# Binding a Pseudovibrio phage tail assembly chaperone

The binder covers a mostly helical surface of its target, the phage tail assembly chaperone protein (E, or 41 or 14) from Pseudovibrio. Hydrophobic side chains and glycines line this surface, with charged residues around them.

Target sequence: MSEKNKSVTLDLEFPISHDGREIKSLSFRRMKAKDSYVAEGEENELKAGFLLFASLAGVSIEVIEELDVSDLERIGEVIKPLLGKSGQKLTERKPARKKKRTSGAT

Starting design, a 71-residue minibinder with three helices: SELEEIARIVRRIYDEAMRRAERRGRISERERREIRAEAVVLVFQIRAARGGMSREEIEEEVRERIEAIVN

All structures and binding effects here are predicted by computer, not measured in a laboratory. Each step mutates the template, meaning the best design so far, and is compared with it.

## Around target E45 and the neighboring surface

Is R11->H together with E38->I predicted to be good or bad for binding? Bad, so the template stays. On binder helix 1, H11 still touches target E45 but loses the arginine's hydrogen bond to the target E43 backbone. On helix 2, I38 keeps the contact with target L83 and adds S86 and L90. Extra packing does not ensure a gain, though neither mutation can be blamed alone.

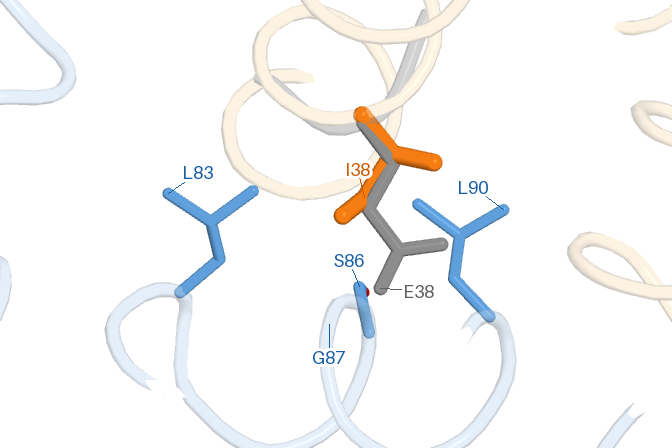
E38->I near target L83, S86 and L90, with the old binder laid onto the new pose; in close-ups, old side chains are gray, new ones orange and target residues blue. In every panel, a dashed line is a polar contact in that particular model; only those that persist from model to model count as bonds in the text.

Does the R36->L variant lose or gain predicted affinity? It loses a great deal and is dropped. R36, on binder helix 2, forms a salt bridge with target E45 and hydrogen bonds to the E42 backbone. Leucine can do neither, which may be why no reliable bound structure emerges.

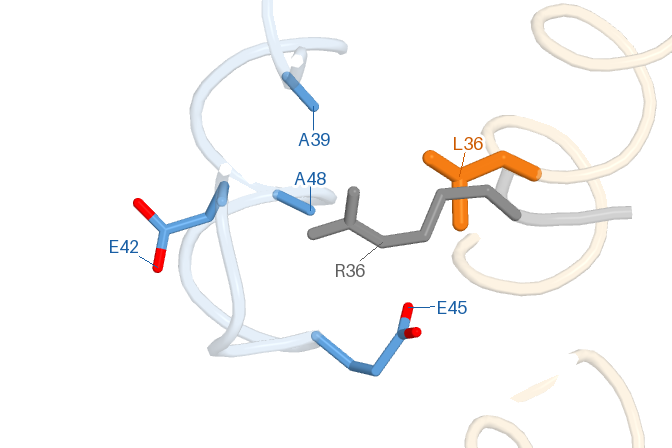
R36->L beside target A39, E42, E45 and A48.

How does R36->N change modelled binding? It erodes binding, so R36 stays. Again the binder's placement is uncertain. Asparagine can hydrogen bond but is short and neutral, so both replacements suggest that this template relies on arginine's reach or charge near target E45.

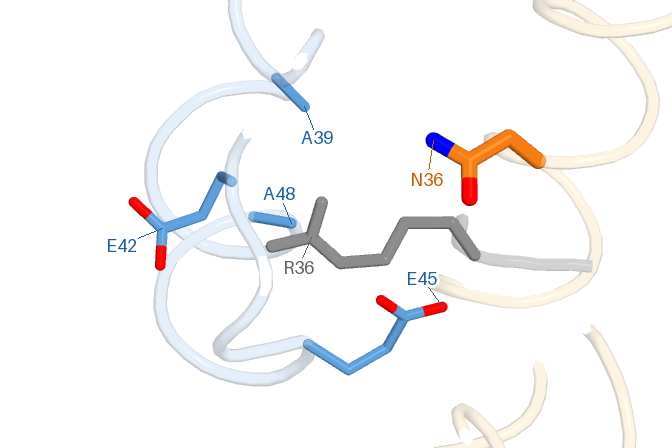
R36->N beside target A39, E42, E45 and A48.

Is R11->Q expected to increase affinity? No, a decrease is expected, and it is set aside. Like the arginine, Q11 hydrogen bonds to the target E43 backbone and rests against E45. The pose shifts, but the contacts do not explain the loss.

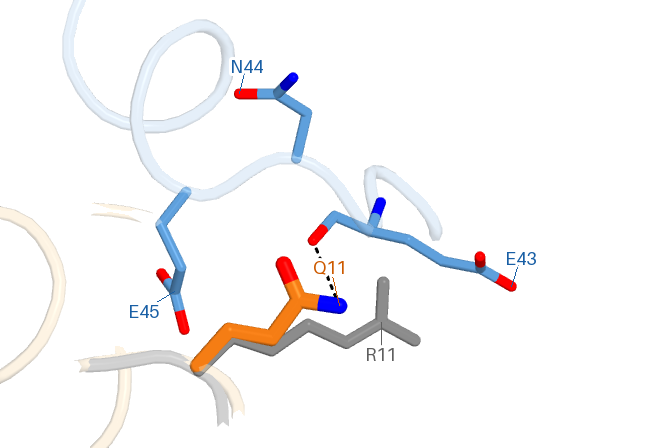
R11->Q near target E43, N44 and E45, with the old binder laid onto the new pose.

Are A7->R, R11->N and V41->T together good or bad for predicted binding? Very bad, and none is kept. In the template, binder A7 and R11 lie against target E45, while V41 on helix 2 meets target G76, I79 and L83. The variant has no dependable pose. Crowding at position 7 or a hydroxyl in a greasy patch could contribute, but the effects cannot be separated.

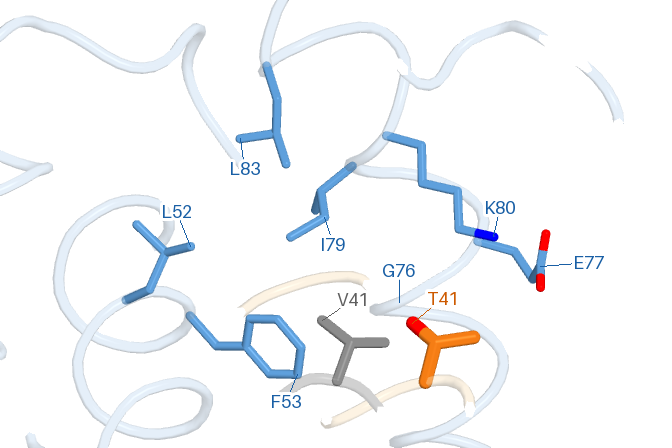
V41->T with target residues including G76, I79 and L83.

Does R33->M lose or gain affinity in the model? It loses affinity, and the template is unchanged. R33, on binder helix 2, hydrogen bonds to target S36 and lies against S36 and Y37. Methionine offers length without the charged, hydrogen-bonding tip, a possible reason the variant cannot be placed with confidence.

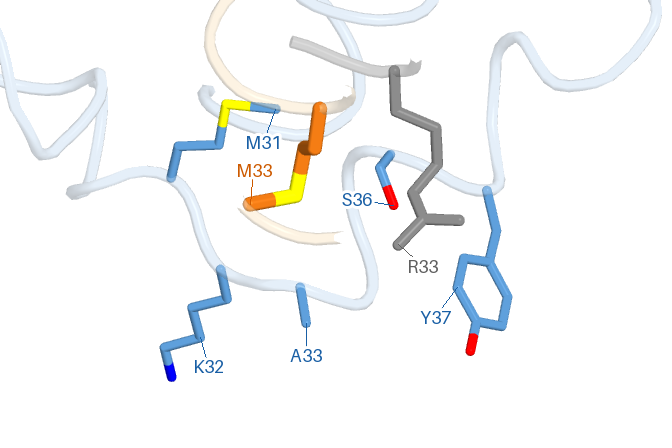
R33->M near target M31, S36 and Y37.

## The stretch around target L83

What does I69->L do to predicted binding? It leaves binding about as is and is not adopted. I69, on binder helix 3, has no lasting target contact, and leucine only grazes target K85. Swapping similar side chains at the margin seems to matter little.

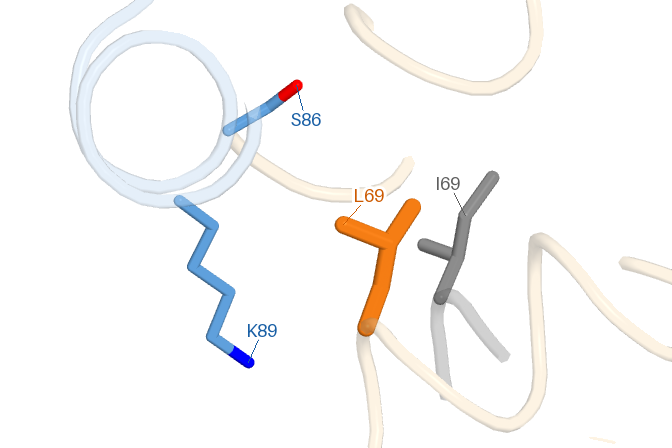
I69->L near target S86 and K89.

Is E38->H expected to raise affinity? Yes, an increase is expected, and this becomes the template. Binder E38 only packs against target L83. Histidine keeps that contact, hydrogen bonds to the L83 backbone and reaches S86. The pose shifts, bringing binder V40 against target G49. A ring that both packs and donates a hydrogen bond plausibly suits this loop better than a carboxylate does.

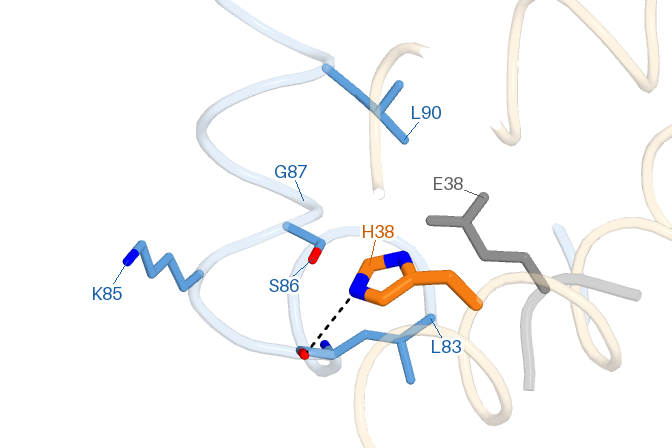
E38->H beside target L83, S86, G87 and L90.

## The middle of binder helix 2

Good or bad for modelled binding: A37->Q? Very bad, so alanine stays. Binder A37 sits against target M31, and glutamine adds a contact with S36. However, binder H38 loses its hydrogen bond to target L83, while binder V40 and V41 lose touch with target G49 and I79, respectively. The larger side chain probably keeps the helix from seating closely.

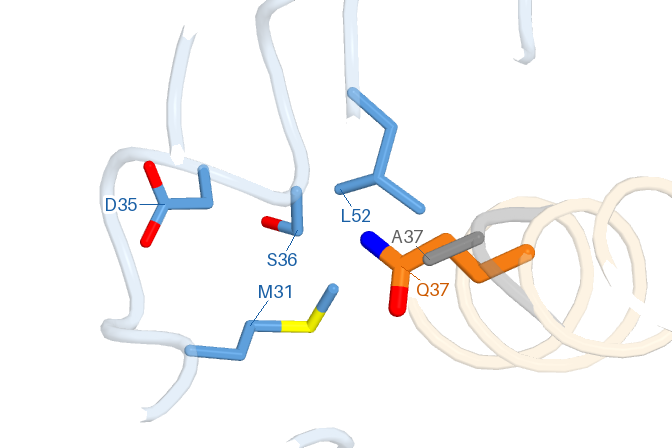
A37->Q among target M31, D35, S36 and L52.

Does the V40->Y variant lose or gain computed affinity? It gains affinity and is carried forward. Binder V40 touches target E45, A48 and G49, and tyrosine extends this to L52. The pose shifts, bringing binder E31 and I35 against target S86 and binder E34 against G84. Binder R11, R33 and R36 lose hydrogen bonds to target E43, Y37 and E42, respectively. Fuller packing appears to outweigh those losses.

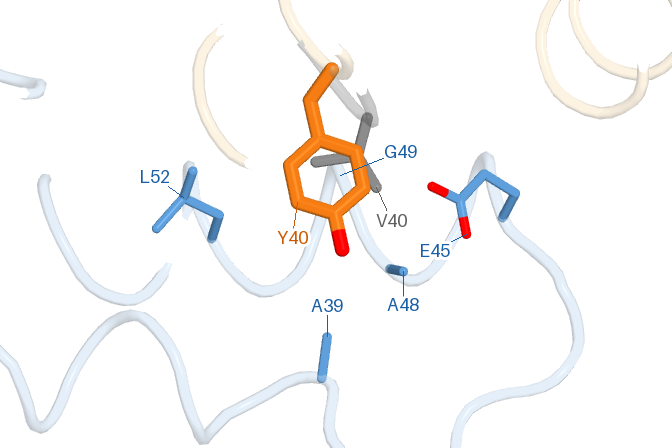
V40->Y against target E45, A48, G49 and L52.

How does Q45->E alter predicted binding? It erodes binding sharply and is rejected. Binder Q45 hydrogen bonds to target E77 and the T91 backbone, and packs against T91 and P95. Glutamate gives these up for a salt bridge with target K80, while placing a negative charge near E77. Lost hydrogen bond donation and charge repulsion likely cost more than the salt bridge returns.

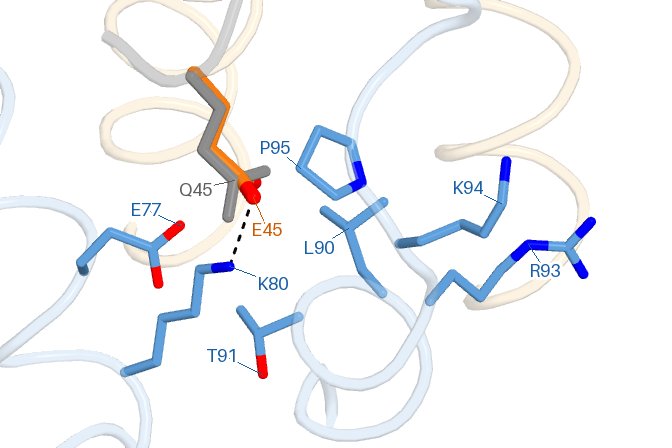
Q45->E near target E77, K80, T91 and P95.

Is E31->S with L42->N expected to increase affinity? No, a large decrease is expected, and both are discarded. Binder E31 rests on target S86, while L42 only brushes target L90, T91 and P95. The variant yields no trustworthy pose, which such modest contacts do not readily explain. Asparagine might unsettle the helix, but neither mutation is tested alone.

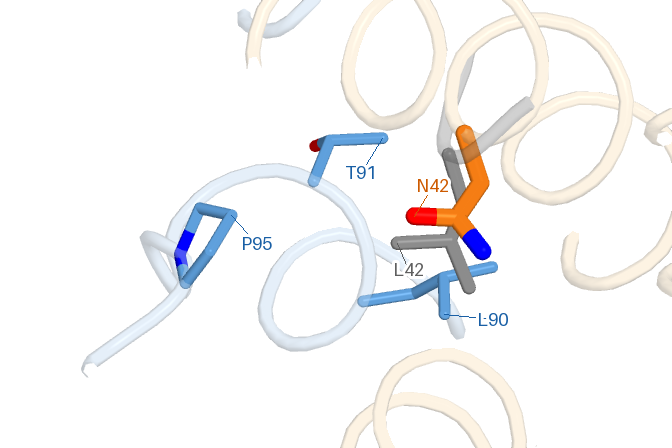
L42->N near target L90, T91 and P95.

## Target E73 and the region around L90

Are R47->H and G51->E together predicted to be good or bad for binding? Good, and both enter the template. At binder position 47 on helix 2, a salt bridge with target E73 becomes a hydrogen bond to the same residue. In the following loop, G51 has no persistent target contact, and glutamate just skims target R97. These small changes do not reveal which mutation helps, or why.

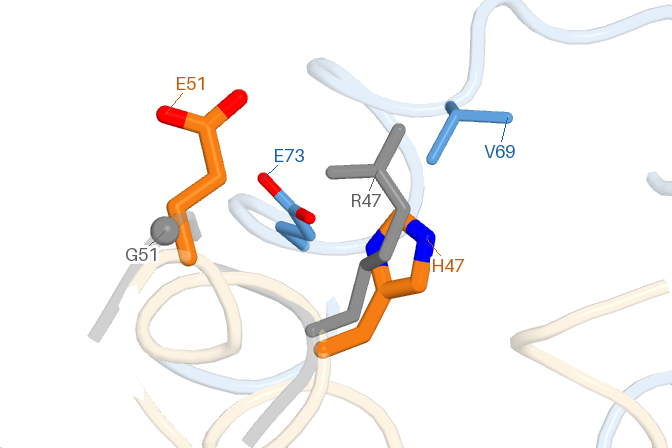
R47->H and G51->E, with target V69 and E73.

Does R65->T lose or gain affinity in the prediction? It loses affinity and is not kept. From binder helix 3, R65 hydrogen bonds to the backbone of target L90 and R93 and packs against P95, despite sharing R93's charge. Threonine only touches L90. Binder H38 and Q45 also lose their respective hydrogen bonds to target T91 and E77. Arginine's reach may help hold this region in place.

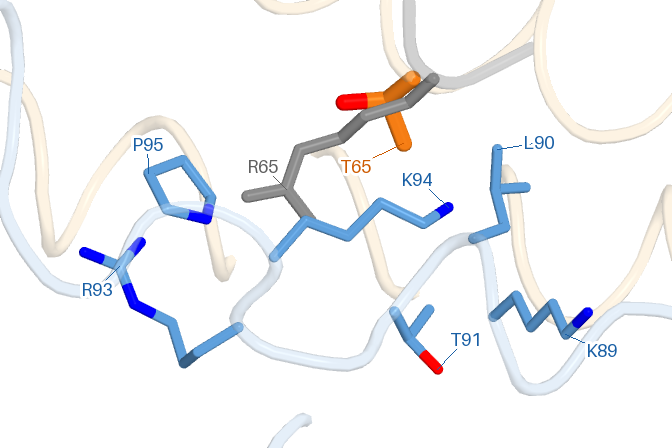
R65->T near target L90, T91, R93 and P95.

How does R65->E affect computed binding? It erodes binding, so R65 remains. Glutamate removes the like-charge pairing with target R93 but makes no stable target contact. Binder Q45 gains a hydrogen bond to target K80, while binder I35 parts from target S86 and binder H38 from G87 and Q88. As with threonine, losing the backbone hydrogen bonds is a likely cause.

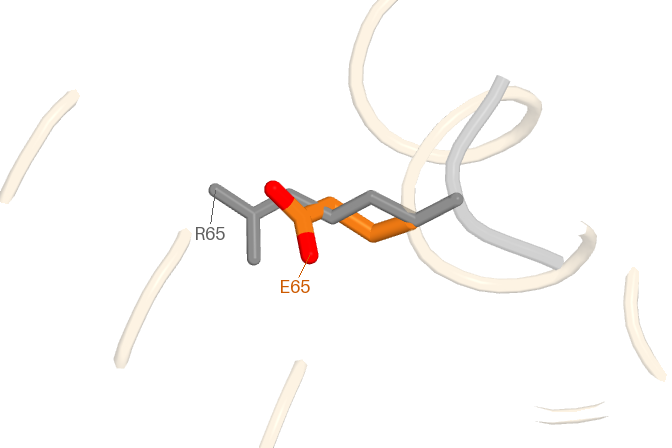
R65->E, with the old binder laid onto the new pose and no target residue close enough to be drawn.

## The edges of the interface

Are R11->I, I35->M and A49->S together expected to increase affinity? Yes, an increase is expected, and all three are carried forward. Binder I11 still packs against target E45 but gives up the salt bridge that R11 makes with it in this template. On helix 2, M35 extends the contact with target S86 to G87, while S49 loses alanine's contact with target P95.

Elsewhere, binder Y14 meets target L90 and binder R33 forms a salt bridge with target E40, while binder E31 and E34 lose their contacts with target S86 and binder H38 stops packing against T91. The gain belongs to the combination, since no mutation is isolated.

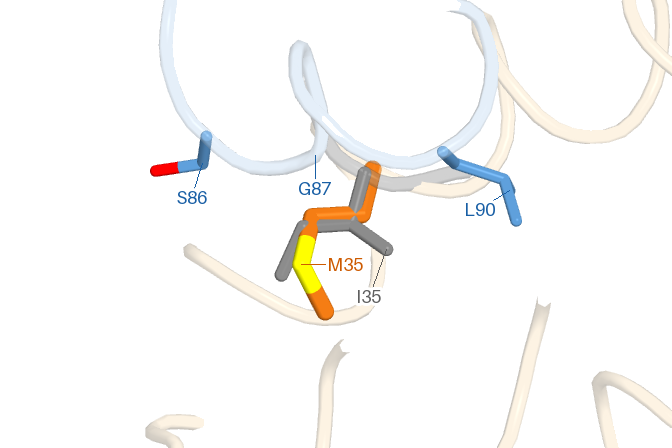
I35->M near target S86, G87 and L90.

Is E34->S good or bad for predicted binding? Neither, so the template stands. E34, on binder helix 2, now has no consistent target contact, and serine only lightly touches target M31, S36 and S86. Binder H38 loses its hydrogen bond to target T91 and binder R65 nears the like charge of target R93, with little net effect.

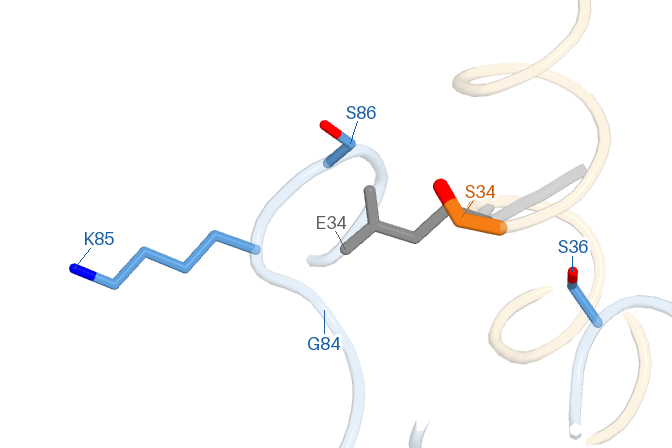
E34->S near target S36, G84, K85 and S86.

## What this target wants from a binder

The best design overall carries R11->I, I35->M, E38->H, V40->Y, R47->H, A49->S and G51->E. It is predicted to bind far better than the starting design, with a confidently modelled interface.

Its sequence: SELEEIARIVIRIYDEAMRRAERRGRISERERREMRAHAYVLVFQIHASREGMSREEIEEEVRERIEAIVN

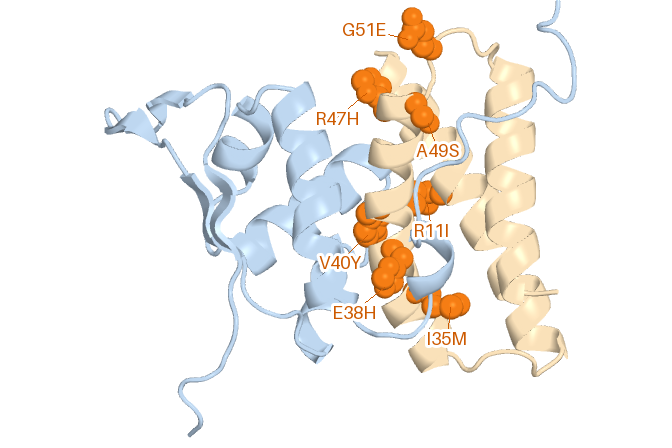
The whole final complex, with the target pale blue, the binder pale orange and side chains that differ from the start as orange spheres.

The predictions favor an interface carried by binder helix 2. They prefer a small side chain at 37 against target M31 and a large aromatic one at 40 reaching target L52. Binder V41 covers target G76 and I79, and binder F44 meets target L46, F50, F53 and L72, although V41 is never changed alone and F44 is never changed at all.

Around this core, the models favor hydrogen bond donors: histidine at 38 for the target loop around L83 and G84, glutamine at 45 for target E77 and T91, and arginine at 65 for the target L90 backbone. Arginines at 33 and 36 are preferred in the starting design, though R36 is not among the final contacts. Binder helix 1 packs against target E45 and L46. I11, M35, H47, S49 and E51 are supported only within their combinations, while positions 34 and 69 tolerate the swaps tried.

The predictions argue against added bulk at 37, a negative charge at 45, and shorter side chains that give up the hydrogen bonds at 65. They also caution against judging a mutation by one new contact, since even a salt bridge can accompany a large predicted loss.